# Shaping a minibinder against holo-[acyl-carrier-protein] synthase

The target is bacterial holo-[acyl-carrier-protein] synthase: MIYGVGTDLIEIRRVERVLARYGERFARRILCEPELARFRRHRQPAAYLAKRFAAKEAFTKALGTGIHAPANWHGVWVHNLRSGKPVLDFSPALRELLEARGIGRSHLSLSDERELASATVVLEFDPGAAA

The starting binder has 82 residues: GKLIVRLYQEGDTFYIMVFDENGKDVDLPPLDGVFRIDDEYGLENAKRDLEALEKRKDDEEIVFKIEIELLEELKKIVERLQ

Co-folded model of the target and the binder:
């Protein structure tokens, strides 16, 4: 059963301009350490950051809170499986919130066109939450 | 040392950046510090952070280096949420 769905779009050029002005300080504001490590060596850093920005926004919309602790920029991050598939990971505090709301599964899809990065998040109730 | 709080804008996105006495960027809980004013959730987050800053306006450990015109513009935008 679906708990919520969220989607978000952001202009990659906007992220490019912020990165040009503020550098890695901005990236650190949005990205968790594993993401920041990938950002630093990525050939397309603005697109990489834009996708993570959109993913976190989409997640918090699916949750129904918007960016708000513990569902803030560092409370949720994107991890890539060996296949390259992006999935969400959560801080301990955010896992506790999700568990309290009976949310057991999350699904993430990322895409980008030249101008836009997009993300969609689906949150599901945990079938075993009664356990 | 004192913390320095600044407000920046890029397009429809506002940023609250906090620096320590050495110029290093730091967090200042409970602020989230990034708001997209073309988004209902972003406006609500901006309202919460502006209220949090107002509660700390007399905090001797914080120096606000915020352009008055920019702050007033953000406040006007947030007020339209009502």
């Amino acid at each position: 059963m679906i708990y919520g769905v969220g989607t978000d779009l952001i202009e990659i050029r906007r992220v490019e301009r912020v990165l040009a002005r503020y550098g890695e300080r901005f990236a650190r504001r949005i990205l968790c350490e594993p993401e920041l490590a990938r950002f630093r060596r990525h050939r397309q850093p603005a697109a990489y950051l834009a996708k993570r920005f959109a993913a976190k926004e989409a997640f918090t919309k699916a949750l129904g809170t918007g960016i708000h602790a513990p569902a803030n920029w560092h409370g949720v991050w994107v991890h890539n499986l060996r296949s390259g598939k992006p999935v969400l990971d959560f801080s301990p505090a955010l896992r506790e919130l999700l568990e309290a709301r009976g949310i057991g599964r999350s699904h993430l899809s990322l895409s980008d066109e030249r101008e836009l990065a997009s993300a969609t998040v689906v949150l599901e109730f945990d079938p075993g939450a009664a356990a | 040392g004192k913390l320095i709080v600044r407000l920046y804008q890029e397009g429809d996105t506002f940023y609250i950046m906090v620096f320590d006495e050495n110029g290093k960027d730091v967090d200042l809980p409970p602020l989230d510090g990034v708001f997209r004013i073309d988004d209902e959730y972003g406006l609500e987050n901006a309202k919460r952070d502006l209220e949090a800053l107002e509660k700390r306006k007399d905090d001797e450990e914080i120096v606000f280096k915020i352009e008055i015109e920019l702050l007033e513009e953000l406040k006007k935008i947030v007020e339209r949420l009502q």

The target site combines a helical stretch running from Arg14 to Ile30, further helical residues Phe53, Glu57 and Lys61, a strand carrying Asp8 to Ile10, and a loop spanning Gly64 to Trp73. All structures and outcomes here are computed predictions, not laboratory measurements.

Each step mutates the current lead, the best design so far, and mutations carry forward only when they produce a new lead.

## The binder's strands and loops

We begin with T13M, in the binder's second strand. The starting design cannot be placed reliably on the target, so Thr13 has no contacts to describe. Computationally, the mutant binds more favorably and becomes the current lead. Met13 rests against target Arg14, Phe26 and Phe53, suggesting that a long, flexible, nonpolar side chain reaches a patch that threonine cannot.

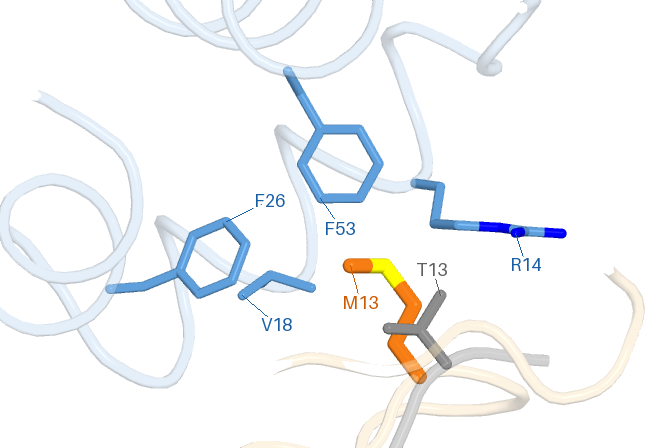
T13M beside target Arg14, Val18, Phe26 and Phe53, with the old side chain gray, the new one orange and target residues blue. Dashes in these pictures mark polar contacts in a single prediction; the description keeps to bonds found in a majority of the models.

D12L changes a binder loop aspartate with no consistent target partner. My guess from the modelling is that binding is about unchanged, so Asp12 stays. Leu12 only grazes target Arg14, probably burying too little surface to matter.

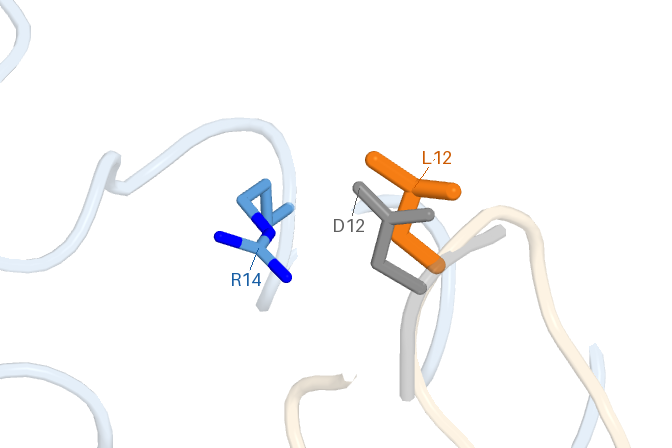
D12L near target Arg14.

D27E lengthens a binder loop residue that forms a salt bridge with target Arg29. Should the binder carry it, predicted affinity holds steady, and the lead stands. Glu27 hydrogen-bonds to target His74 instead, while binder Asp32 loses a backbone hydrogen bond to target Trp73. The gains and losses may roughly cancel.

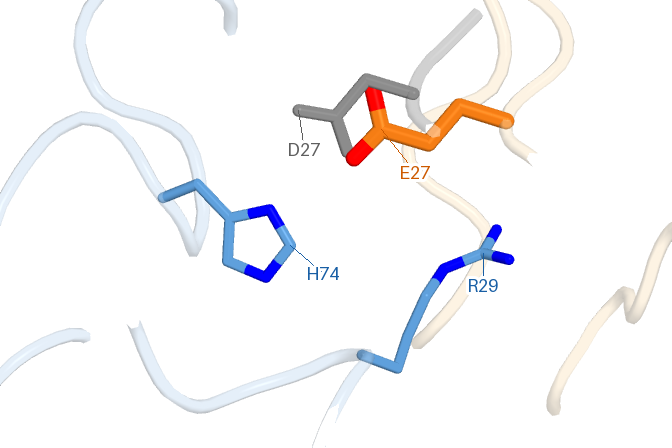
D27E with target Arg29 and His74.

R36D reverses a charge in the third strand. Binder Arg36 forms salt bridges with target Asp8 and Glu57, hydrogen-bonds to the Leu9 backbone and leans on Phe53, though the target's positive Arg14 and Lys61 lie close. After R36D, the binder is predicted to bind far more loosely, so Arg36 stays. No reliable pose remains, plausibly because aspartate is too short for those contacts and repels the target's acids.

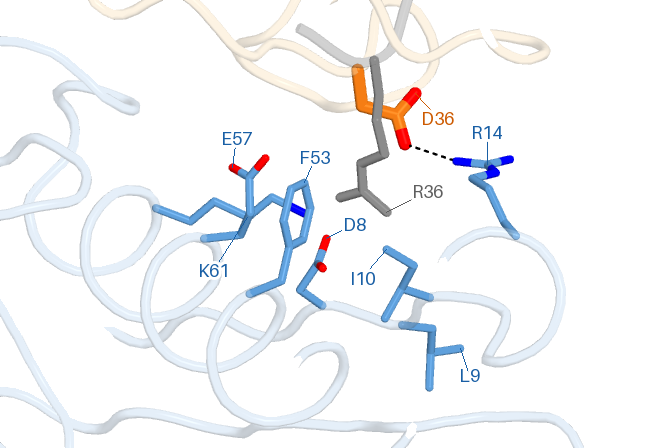
R36D among target Asp8, Leu9, Phe53, Glu57 and their neighbors.

I16M/R36K changes that same arginine along with second-strand Ile16, which has a backbone hydrogen bond to target Arg29. The model expects binding to fall, and neither mutation is kept. The pose is again uncertain. Lysine may preserve the charge without reproducing arginine's hydrogen bonding, but either mutation could be responsible.

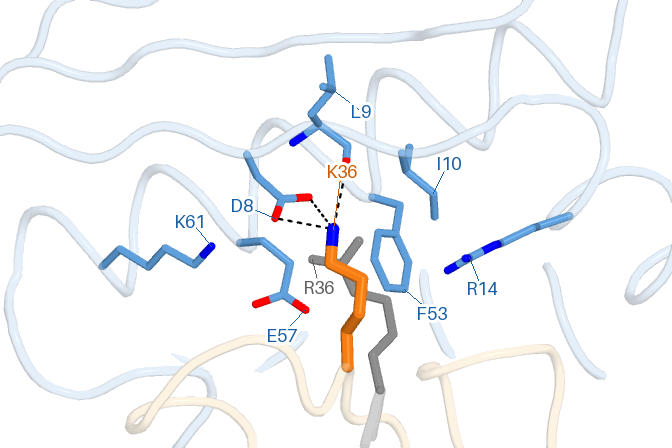
R36K among target Asp8, Leu9, Phe53, Glu57 and their neighbors.

Q9F alters the binder's first strand, where Gln9 has a backbone hydrogen bond with target Tyr22. Predicted binding is on par with that of the current lead, which is retained. Phe9 finds no lasting partner, and nearby contacts shift in ways that may offset each other: binder Tyr8 meets target Arg21, for example, while binder Glu10 loses its salt bridge to it.

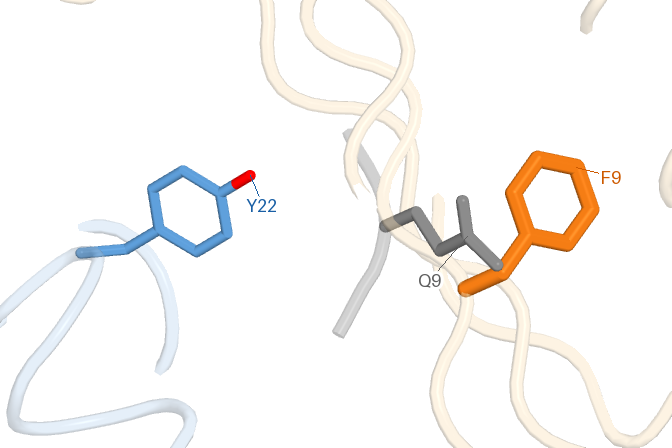
Q9F near target Tyr22.

## Around the target's His68 loop and Tyr22 helix

R48L sits in the binder's first helix, where Arg48 hydrogen-bonds to the backbone of target Ile67 and touches His68. Computationally, the mutant binds comparably and is not adopted. Leu48 keeps the His68 contact, so the hydrogen bond appears dispensable.

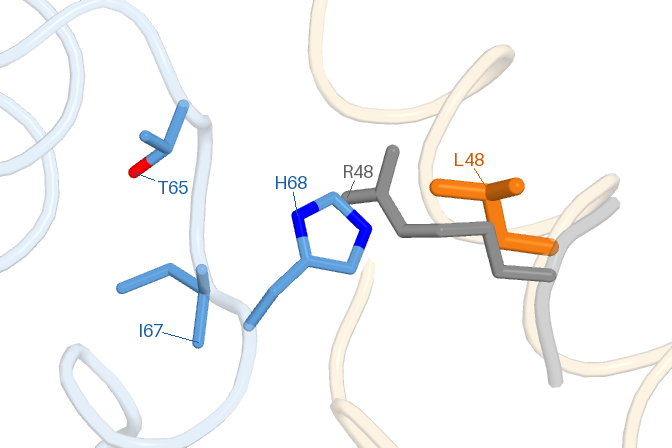
R48L with target Thr65, Ile67 and His68.

L31P replaces a binder loop leucine that just brushes target Arg29. My guess from the prediction is that it weakens binding, so Leu31 remains. The variant has no dependable placement. So faint a contact hardly explains this, but proline may restrict the loop's shape.

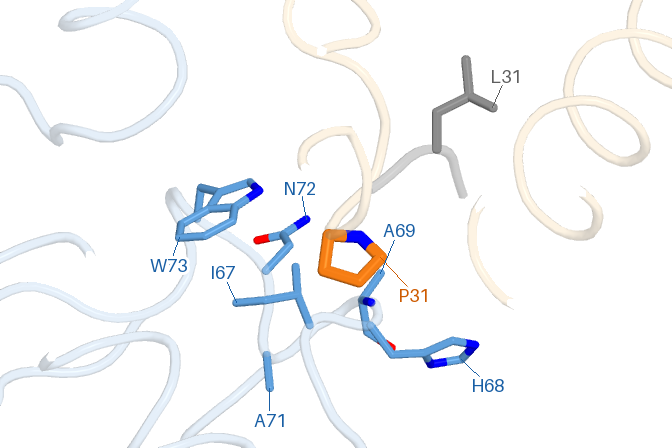
The L31P variant laid onto the earlier design's pose, near target Ile67, His68, Asn72 and Trp73.

R6D reverses the charge of first-strand Arg6, which has no regular target contact. Should the binder carry it, predicted affinity rises, giving a new lead. Asp6 forms a salt bridge with target Arg21 and both touches and hydrogen-bonds to Tyr22. Binder Glu10 moves its salt bridge from target Arg21 to Arg14. An acid presumably suits this arginine-rich helix better than another positive charge does.

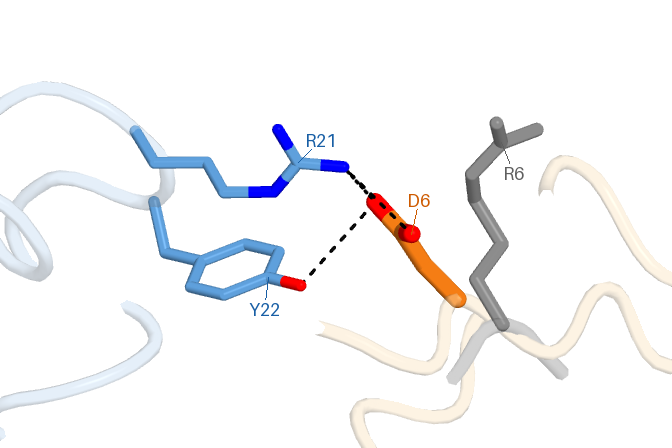
R6D with target Arg21 and Tyr22, the old binder laid onto the new pose.

R48F returns to binder Arg48, still hydrogen-bonded to the backbone of target Ile67. After R48F, the modelled binder holds more loosely, and the mutation is dropped. Phe48 lies against target His68, while binder Arg36 loses its bridge to target Glu57. Since leucine is tolerated in the earlier lead, the ring's bulk is a likelier cause than the missing hydrogen bond.

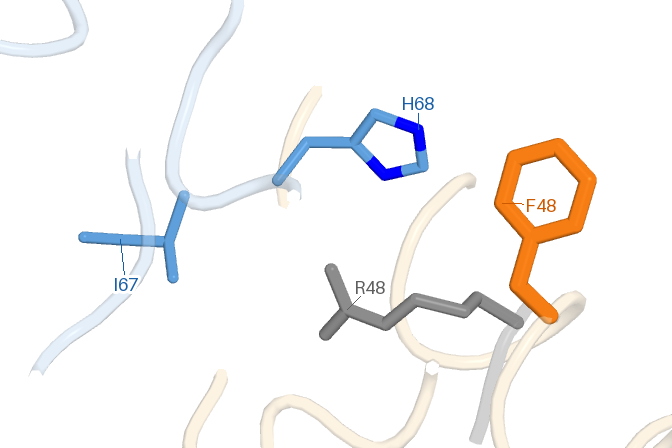
R48F beside target Ile67 and His68.

Y8F/D32Q changes first-strand Tyr8, which contacts target Arg21 and Tyr22, and binder loop residue Asp32, which touches target Ile67 and Trp73 and has a backbone hydrogen bond to Arg29. The model expects binding to rise, and both join the lead. Phe8 keeps the same partners, while Gln32 stays against Ile67 and makes its backbone bond to Trp73. Binder Val26 now bonds to target Arg29, and binder Asn45 to the target's Ile67 backbone. The binder may sit better overall, but neither mutation can be credited alone.

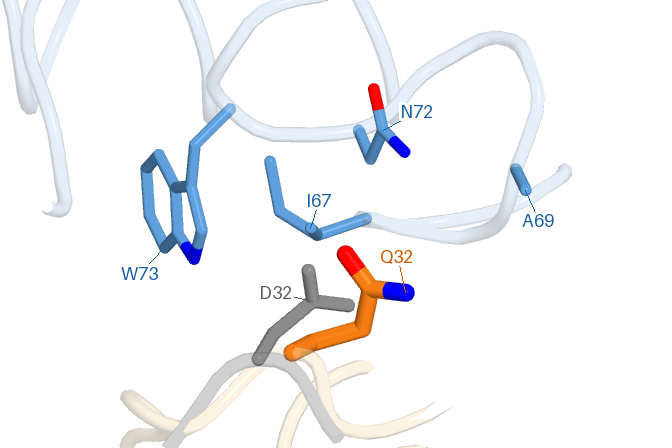
D32Q with target Ile67, Ala69, Asn72 and Trp73.

## The binder's sheet and first helix

M17F/R36K changes second-strand Met17, which lies against target Tyr22, Phe26 and Arg29, and binder Arg36, which engages target Asp8 and the Leu9 backbone. Predicted binding is far worse than that of the current lead, so both are discarded. Phe17 touches target Tyr22, Arg25 and Phe26, while Lys36 keeps the Asp8 bridge but loses Leu9. Binder Asp25 and Val26 also release target Arg29. Both pairs containing R36K fare poorly, which casts suspicion on lysine without isolating it.

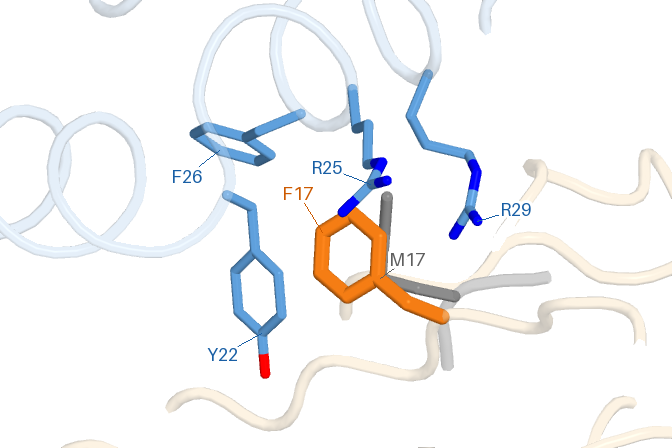
M17F among target Tyr22, Arg25, Phe26 and Arg29.

N45F replaces the binder's helical asparagine that hydrogen-bonds to the backbone of target Ile67. Computationally, it binds much less favorably and is not kept. Phe45 presses against target Gly66 and Ile67, while binder Asp39 and Tyr41 lose contact with target Lys61. The ring cannot replace the hydrogen bond and may also displace the helix.

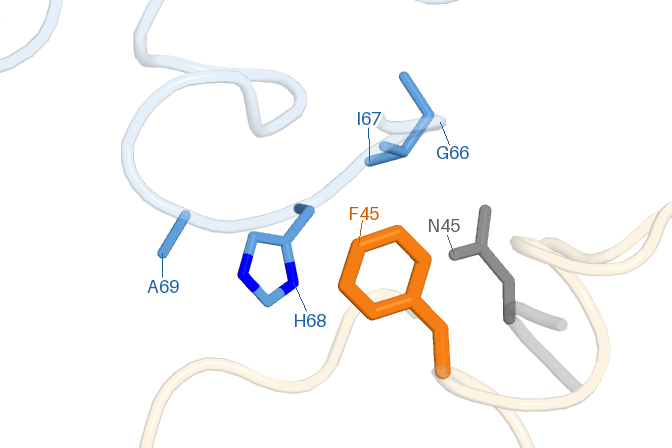
N45F beside target Gly66, Ile67, His68 and Ala69.

V18R changes a second-strand valine in only light contact with target Arg29. My guess from the model is that it weakens binding, so the lead stands. Arg18 lies near Arg29, and binder Ile16 loses its backbone bond to that residue. Repulsion between the positive charges is a plausible cause.

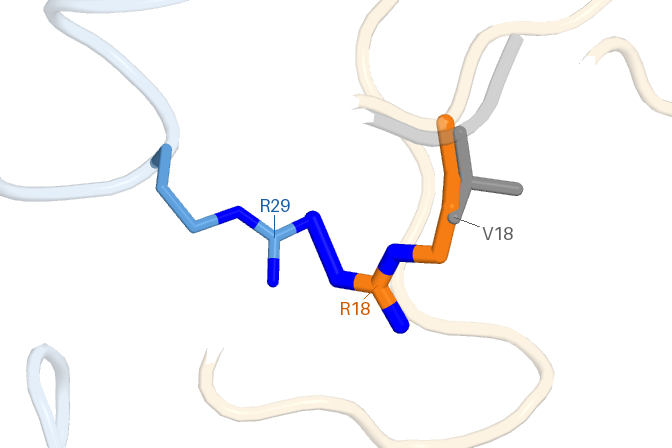
V18R near target Arg29.

M13F revisits binder Met13, now resting on target Arg14 and Phe53. Should the binder carry it, predicted affinity falls sharply, so methionine stays. Phe13 keeps both partners and adds target Ile10, but binder Glu10 loses its bridge to Arg14, and backbone bonds to target Arg29 and Trp73 disappear. A rigid ring may fit here only by shifting the rest of the interface.

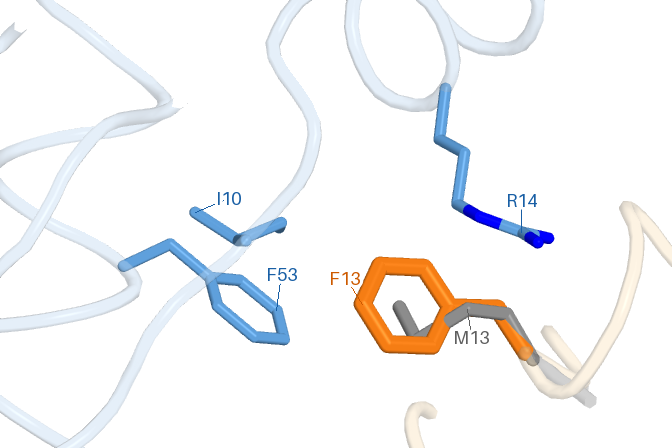
M13F with target Ile10, Arg14 and Phe53.

Y15G removes a second-strand ring that contacts target Val18 and Phe26. After Y15G, the binder is predicted to bind tighter and becomes the current lead. Gly15 makes no persistent contact, but binder Phe8 leaves target Arg21 and takes over Val18 and Phe26. Removing the tyrosine apparently lets the neighboring ring settle onto this nonpolar patch.

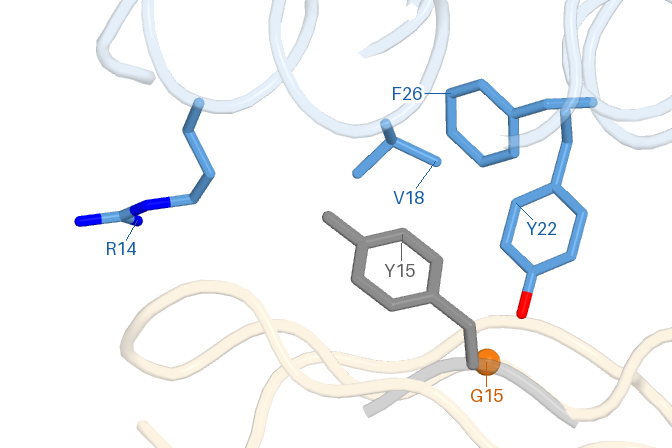
Y15G with target Arg14, Val18, Tyr22 and Phe26.

I16Q changes the adjacent binder residue, which now only skims target Arg29. The model expects binding to fall steeply, and Ile16 is retained. Gln16 skims Arg29 too, while binder Val18 loses its backbone bond there and binder Phe19 leaves target Tyr22. The residue's own contacts do not explain the drop. Perhaps branched isoleucine supports the strand's shape.

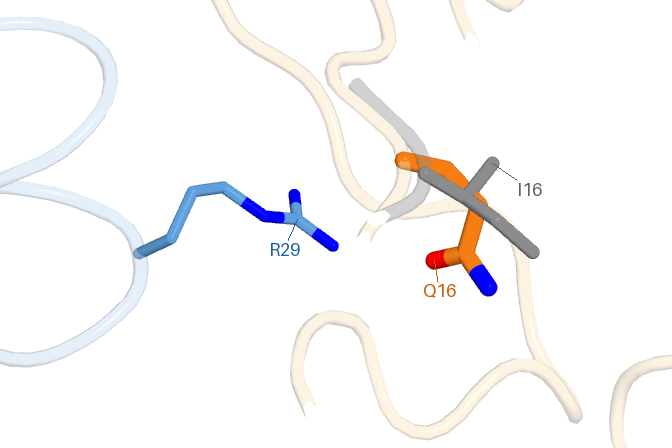
I16Q near target Arg29.

## What the target wants from a binder

The best design carries R6D/Y8F/T13M/Y15G/D32Q and has a confidently modelled interface, with predicted binding far better than the start: GKLIVDLFQEGDMFGIMVFDENGKDVDLPPLQGVFRIDDEYGLENAKRDLEALEKRKDDEEIVFKIEIELLEELKKIVERLQ

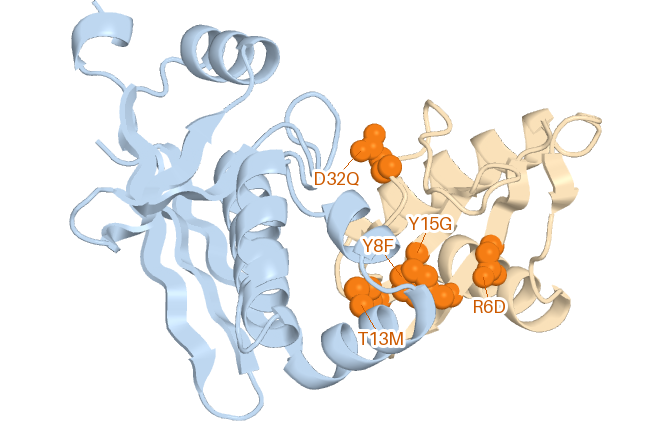
The whole final complex, with the target pale blue, the binder pale orange and side chains that differ from the start as orange spheres.

The predictions favor a fitted nonpolar center over target Val18, Tyr22, Phe26 and Phe53. The binder supplies flexible methionine at position 13 and a ring at 8, with glycine at 15 apparently leaving room. Its Met17, Phe19 and Val34 extend that surface.

Around this center, they favor complementary charges: an acid at binder position 6 for target Arg21, and arginine at 36 for target Asp8 and the Leu9 backbone. The target's loop is met by hydrogen bonds from binder Asn45 and, through a backbone contact, Gln32.

They disfavor phenylalanine at binder positions 13, 45 and 48, an acid at 36, a positive charge at 18, proline at 31 and glutamine at 16. Lysine at 36 is also suspect, though it is never tried alone.